# Side-chain replacements in a minibinder for Hcp

The starting design was an 82-residue helical minibinder modelled against Hcp, the tube protein of the type VI secretion system.

Target sequence: MAVPAHLWLYDASGALICGGSEVVGREGSIEVQSFGHGLSVPYDGNTGKLTATRVHNLMNIEKEFDKSSPYLYRAVATSEKLQRAIIRWYRINHAGMEEEFFQMILEDVRITGIHPNMQNFKHPEGLLSTPVESVGLIYNKITWKYLNGNIQYTDAWNSQMYV

Starting binder sequence: YNFYRQLRDFLRFFEYFAEFLDENPEDRKLFEKFLAQLMRQFARSFPGEDGRAAADIFYRFAANDGDLDEFLREFRKFLRSQ

Modelled complex:
């Protein structure tokens, strides 16, 4: 049973940009409908040699339209540097209850784009889904935190990712 | 399920913008042409003859950098007639 991740966004002043989630304990967050992110190290496919240091990829999420939407459009239009974004990940524990197990904490975040998507009505899948908007994020620093055992790692984008 | 439910999601989207601009009136100029562009973007995806009727509402207000309140009144009226 999958439990969606939730995103909390904090504007330049540190105030929460309220999303539309009404899930108890996650009010004011943005429910993450789709997520993509990664780090990669360039390499030569013929030699197996690494050719540069790691590169942070753009983080992409999909979310439904909600009251955060105009604020995100403004963030793109004005090149706002958001103070923080926190993505919390949940799973069903042994007692059958939802529990947070993992966090991604982004600092000095810029929204690189926001793109609404309409599902194709010609296919049954499109008839069952609500519209979403795709949101791209970049950051100066990310912390990954696994809550069981408090294991974490922090990495900076690099000097070229300045927002 | 269907196209009309999706249109209600778009109605809600523009209602979020109306509420935002009521709370942030200094941003109205920033979004004037942007909302027009967004209306055109949504209307391009509307399917069929029902979609054409809805798109005409969007295009009309987009062409005049339309009054968001008037757009919302027309769009609600259209949805009630369906």
């Amino acid at each position: 049973m999958a439990v969606p991740a939730h995103l909390w966004l904090y504007d330049a002043s540190g105030a929460l940009i309220c999303g539309g989630s009404e899930v108890v304990g996650r009010e004011g967050s943005i429910e993450v409908q789709s997520f993509g992110h990664g780090l990669s190290v360039p390499y030569d496919g013929n030699t197996g040699k690494l050719t540069a240091t790691r590169v942070h990829n753009l983080m992409n999420i999909e979310k439904e339209f909600d009251k955060s939407s105009p604020y995100l459009y403004r963030a793109v239009a004005t090149s706002e540097k958001l103070q923080r974004a926190i993505i919390r990940w949940y799973r069903i524990n042994h007692a059958g209850m939802e529990e947070e197990f993992f966090q991604m904490i982004l600092e000095d975040v810029r929204i690189t784009g926001i793109h609404p998507n309409m599902q194709n009505f010609k296919h049954p899948e499109g008839l069952l889904s609500t519209p979403v908007e795709s949101v791209g994020l970049i950051y100066n620093k990310i912390t990954w935190k696994y809550l069981n055992g408090n294991i974490q790692y922090t990495d900076a984008w690099n000097s070229q990712m300045y927002v | 399920y269907n196209f009309y439910r999706q249109l209600r999601d778009f109605l809600r989207f523009f209602e979020y913008f109306a509420e935002f601009l009521d709370e942030n009136p200094e941003d109205r100029k920033l979004f004037e042409k942007f909302l027009a562009q967004l209306m055109r973007q949504f209307a391009r995806s509307f399917p069929g003859e029902d979609g054409r009727a809805a798109a005409d509402i969007f295009y009309r207000f987009a062409a005049n950098d339309g009054d968001l309140d008037e757009f919302l009144r027309e769009f609600r009226k259209f949805l009630r007639s369906q």

All structures here were computed, and every statement about binding rests on a prediction for the interface, not on a measurement.

The binder met the target mainly through its first two helices. Helix 1 presented a row of aromatic side chains: F10 against target F65 and M118, F13 against F65, S69 and Y73, Y16 against D66, K67 and P70, F17 against P70 and Y73, and F20 against P70, Y71 and R74. On helix 2, binder D27 formed a salt bridge with target R74, L30 rested on A77, and F31, F34 and L38 gathered around Y73. Further along, binder F42 met target P116, while S45 and F46 met M118. Binder Y1, F3, Q6, D9 and P47 lay against a patch formed by target L127, F121 and P131.

Each trial changed the binder and was compared with the current lead, which at first was the starting design.

## Trial 1: F17I and D27W

With F17I and D27W together, computed binding went down sharply. The F17 ring had covered target P70 and Y73, whereas isoleucine only grazed P70. Tryptophan at 27 lay across target R74, A77 and T78 but gave up the salt bridge. Either loss could have been costly, and the trial did not separate them.

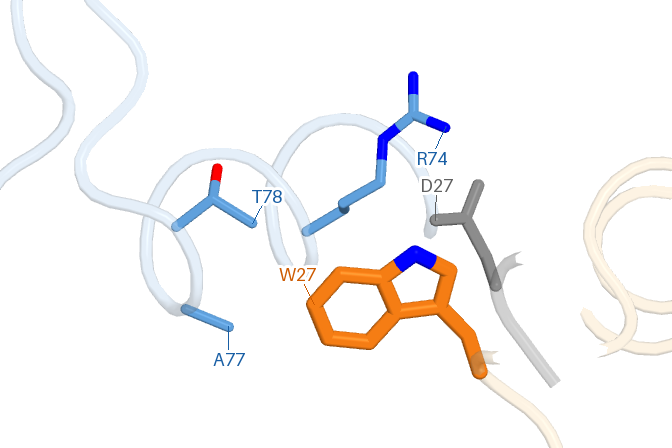
D27W beside target R74, A77 and T78, with the old side chain gray, the new one orange and target residues blue. Here and below, any dashes link polar atoms that lie close in one sampled model; the text follows the consensus of the predictions, so the two can differ.

## Trial 2: D9V

D9V was predicted to be harmless, though no improvement. Aspartate in helix 1 had touched target P131, and valine also reached F65 and T130. The added contact brought no clear benefit, so the lead kept D9.

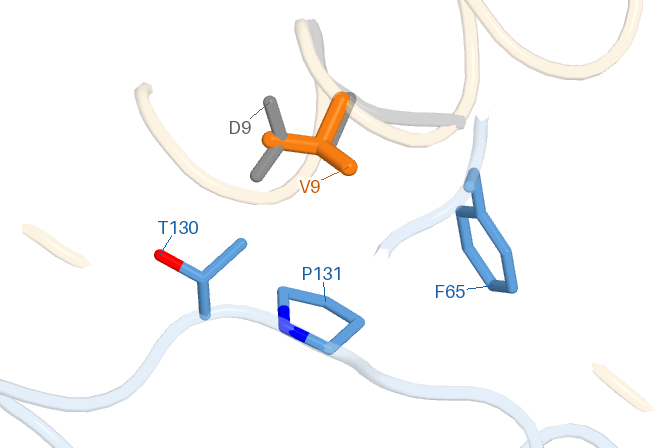
D9V with target F65, T130 and P131.

## Trial 3: Q6E and F17L

The pair Q6E and F17L came out far behind in the prediction. Q6 had rested against target F121 and P131, and F17 against P70 and Y73, but the variant could not be placed reliably. A new charge beside nonpolar rings or the loss of an aromatic side chain might have been responsible.

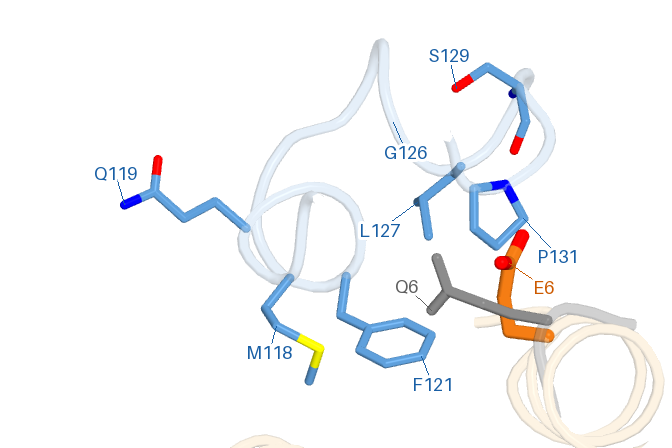
Q6E with target residues including M118, F121 and P131.

## Trial 4: F42M

Computed binding went down with F42M. Phenylalanine in helix 2 had lain against target P116. Methionine met M118 instead, and binder L38 lost its contact with target Y73. A flexible chain probably filled this space less well than a rigid ring.

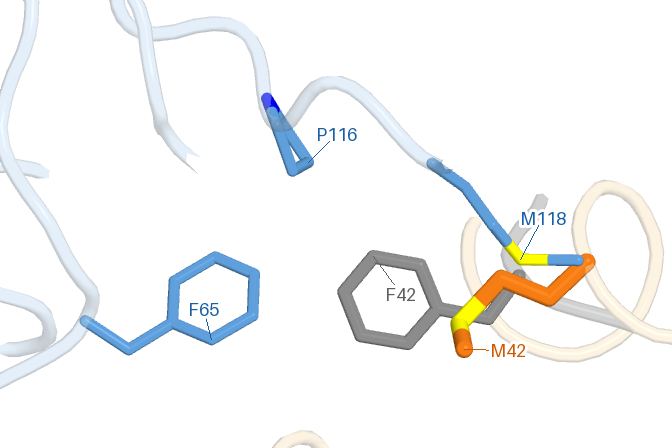
F42M with target F65, P116 and M118.

## Trial 5: F20E

F20E was predicted to be very harmful. The ring had spanned target P70, Y71 and R74, and with glutamate no dependable binding arrangement emerged. Although a carboxylate can pair with arginine, this site appeared to need a broad nonpolar face.

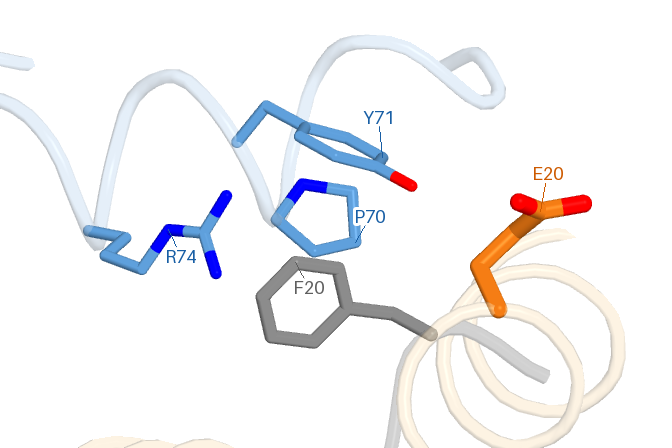
F20E laid onto the earlier design's pose, with target P70, Y71 and R74.

## Trial 6: L38I

L38I came out ahead in the prediction and became the current lead. Leucine in helix 2 had pressed against target Y73, while isoleucine made only light contact with Y73 and P116. Branching closer to the backbone may have eased the fit, but the contacts alone did not explain the gain.

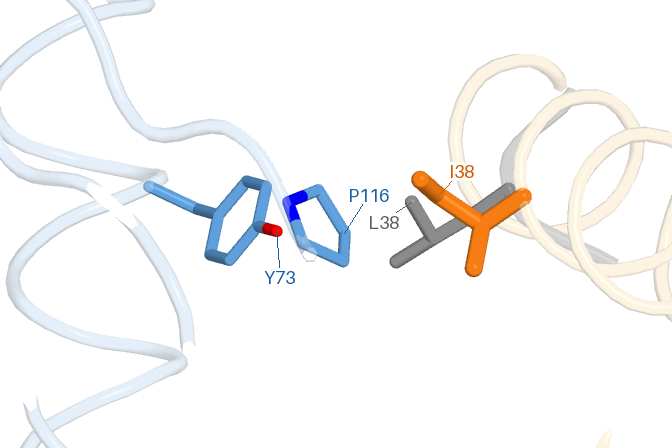
L38I with target Y73 and P116.

## Trial 7: L30G

L30G sent computed binding down steeply. Leucine had covered target A77, and glycine made no lasting contact. The replacement removed a hydrophobic side chain and probably loosened helix 2 as well, since glycine favors a flexible backbone.

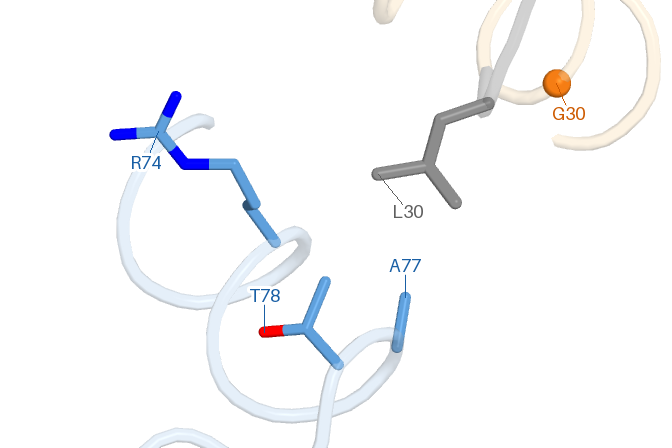
L30G with target R74, A77 and T78.

## Trial 8: E23D

Shortening a helix 1 side chain through E23D was predicted to be harmful. Glutamate had brushed target Y71, a contact that aspartate did not keep. A new hydrogen bond from binder Q6 to the backbone of target G126 did not compensate. Shorter reach or aspartate's weaker helix preference may have mattered.

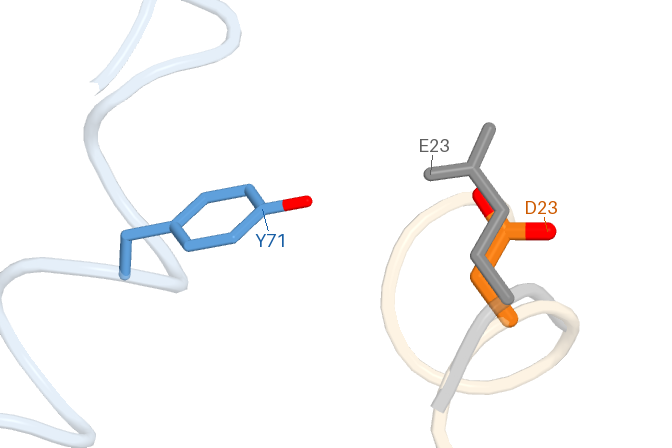
E23D with target Y71.

## Trial 9: Y16W

With Y16W, the design fell far behind in the prediction. In the current lead, tyrosine fitted against target F65, D66, K67 and P70. The tryptophan variant had no trustworthy placement, suggesting that the site could not accept the larger ring or depended on the hydroxyl.

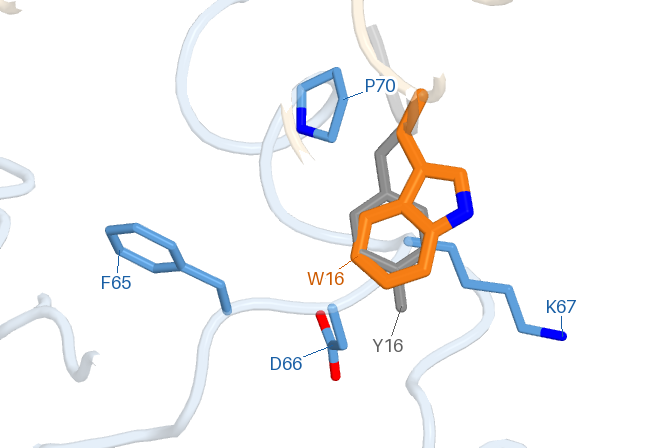
Y16W with target F65, D66, K67 and P70.

## Trial 10: E23L

E23L was predicted to be severely harmful. Glutamate's light touch on target Y71 gave way to a complex whose arrangement was uncertain. Together with E23D, this suggested that both length and charge mattered here, although so slight a contact hardly accounted for the loss.

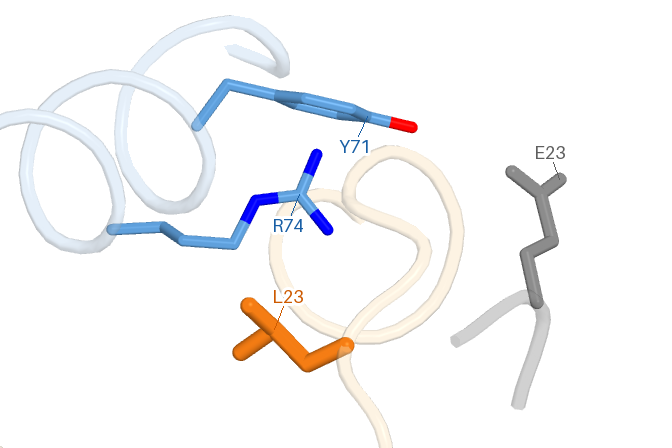
E23L laid onto the earlier design's pose, with target Y71 and R74.

## Trial 11: F3G

Computed binding went far down with F3G. F3 had touched target F121 in the starting design, but it made no consistent contact in the current lead, and neither did glycine. The cause may have lain within the binder, perhaps in fraying at the start of helix 1.

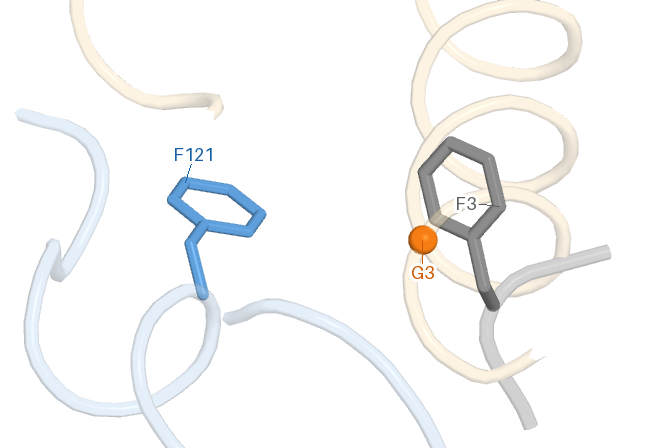
F3G with target F121.

## Trial 12: D9A and P47G

D9A with P47G left computed binding about level. Alanine kept aspartate's contact with target P131. Loop residue P47 had no persistent contact in the current lead, while glycine skimmed target F121 and K122. Binder F3 and F46 also settled against F121, without net benefit. Neither replacement was kept.

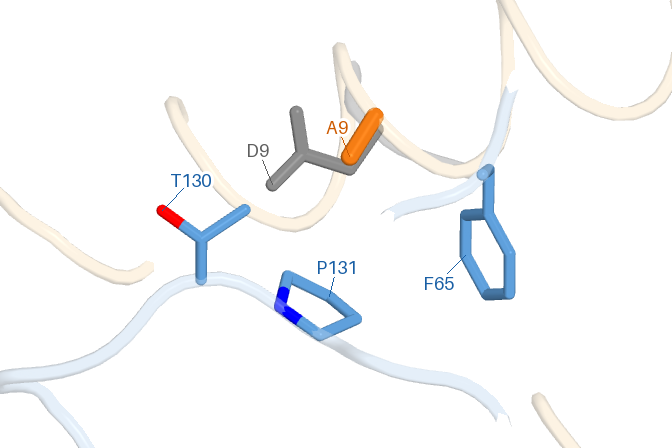
D9A with target F65, T130 and P131.

## Trial 13: P47G

On its own, P47G was predicted to be harmless and was not carried forward. Glycine again lay lightly against target F121 and K122, and binder I38 drew closer to target P116. Proline's rigidity seemed dispensable here, and the result implied that D9A had also been roughly neutral.

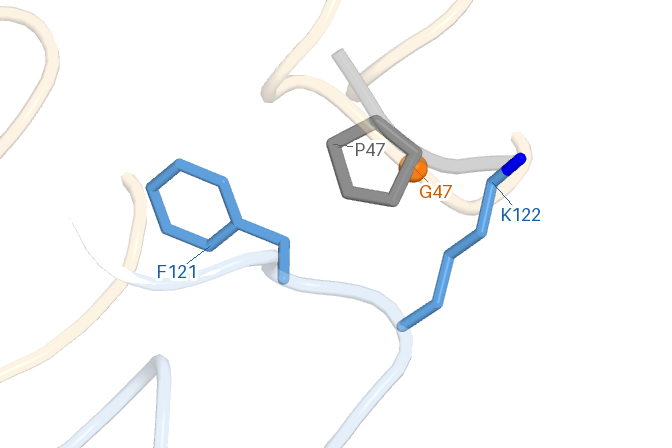
P47G with target F121 and K122.

## Trial 14: S45I

S45I came out a long way behind in the prediction. Both serine and isoleucine touched target M118, so the contacts offered no explanation. A bulky, branched side chain may have been hard to accommodate at the end of helix 2.

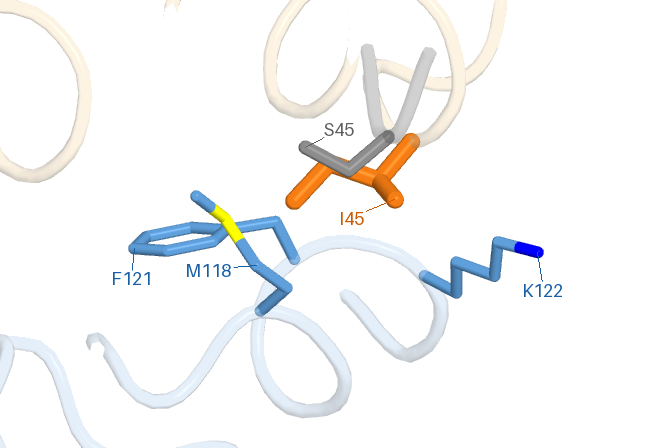
S45I with target M118, F121 and K122.

## Trial 15: F34I

Computed binding went up with F34I, which joined L38I in the current lead. Isoleucine retained phenylalanine's contact with target Y73. Binder F31 now also reached target P70, and I38 sat more firmly against Y73. The smaller side chain may have let its helix 2 neighbors settle closer.

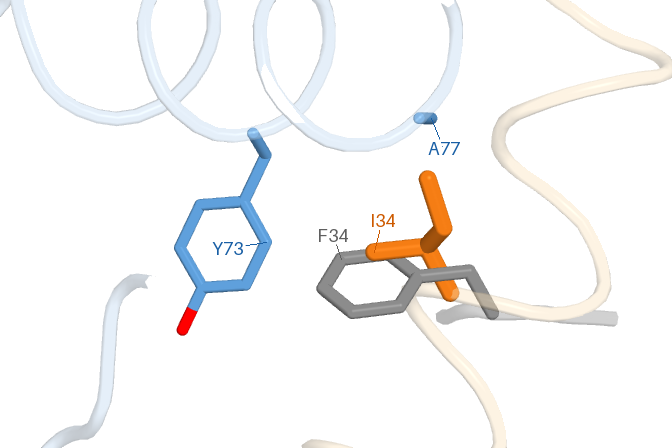
F34I with target Y73 and A77.

## Trial 16: Q6Y

Q6Y was predicted to be harmful. Glutamine had touched target Q119, F121 and P131. Tyrosine lay against M118, F121 and P131 and formed a hydrogen bond to the backbone of N117. However, binder F10 lost target M118, so the new ring may have competed with an existing contact.

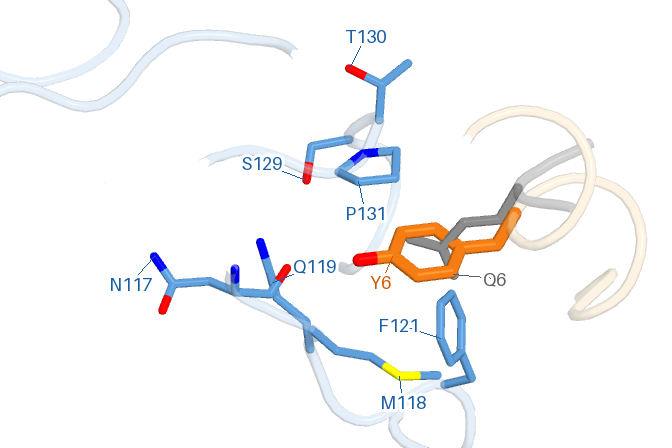
Q6Y with target residues including N117, M118, F121 and P131.

## Trial 17: F46M and E74Q

Together, F46M and E74Q were predicted to be helpful, and both entered the current lead. Loop residue 46 only grazed target F121 before and after. Binder residue 74, in helix 4, had no regular target contact in either form. Binder Y1 gained contacts with target S129 and T130, hinting at an indirect effect, but neither replacement could be credited alone.

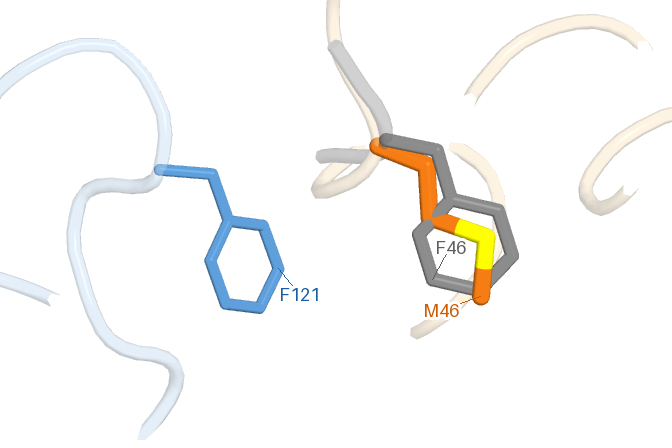
F46M with target F121.

## Trial 18: Q6Y

Made in the updated lead, Q6Y came out behind in the prediction and was not kept. Glutamine had rested on target F121. Tyrosine instead met M118, Q119 and P131 and formed a hydrogen bond to the Q119 backbone, while binder F13 shifted from target S69 to Y73. In both trials, the larger residue seemed to disturb helix 1.

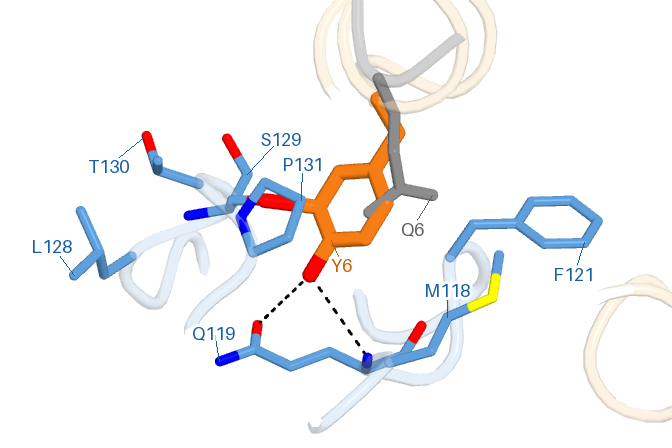
Q6Y with target residues including M118, Q119, F121 and P131.

## The resulting design

The best design carried L38I, F34I, F46M and E74Q. It came out far ahead of the start in the prediction, with a confidently modelled interface.

Final binder sequence: YNFYRQLRDFLRFFEYFAEFLDENPEDRKLFEKILAQIMRQFARSMPGEDGRAAADIFYRFAANDGDLDEFLRQFRKFLRSQ

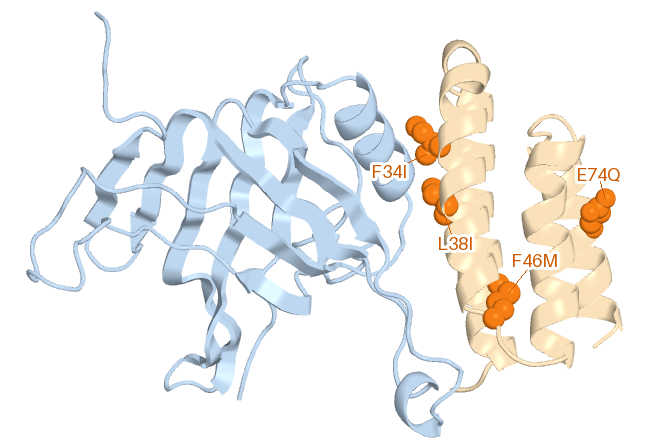
The final complex, with the target pale blue, the binder pale orange and side chains that differ from the start as orange spheres.

## What this target wants from a binder

The predictions favored aromatic cover over the target surface from F65 to R74. Binder Y16 and F20 appeared important there, since tryptophan and glutamate, respectively, were poorly tolerated. Both variants lacking F17 fared badly, though each carried a second replacement. F10, F13 and F31 also lined this surface but were never varied.

On helix 2, the predictions favored isoleucine at binder positions 34 and 38 against target Y73, leucine at 30 over A77, phenylalanine at 42 against P116 and M118, and a small serine at 45 beside M118 and F121. Target R74 had polar partners in the final model, a salt bridge from binder D27 and a hydrogen bond from N24, although neither was tested alone.

At the edges, the predictions favored keeping binder F3, Q6 and E23, while positions 9 and 47 tolerated the replacements tried. They argued against glycine at helical positions 3 and 30, extra bulk at 6, 16 and 45, and a negative charge at 20. Added contacts and hydrogen bonds did not reliably raise computed binding, whereas modest reshaping of the hydrophobic side chains around target Y73 did.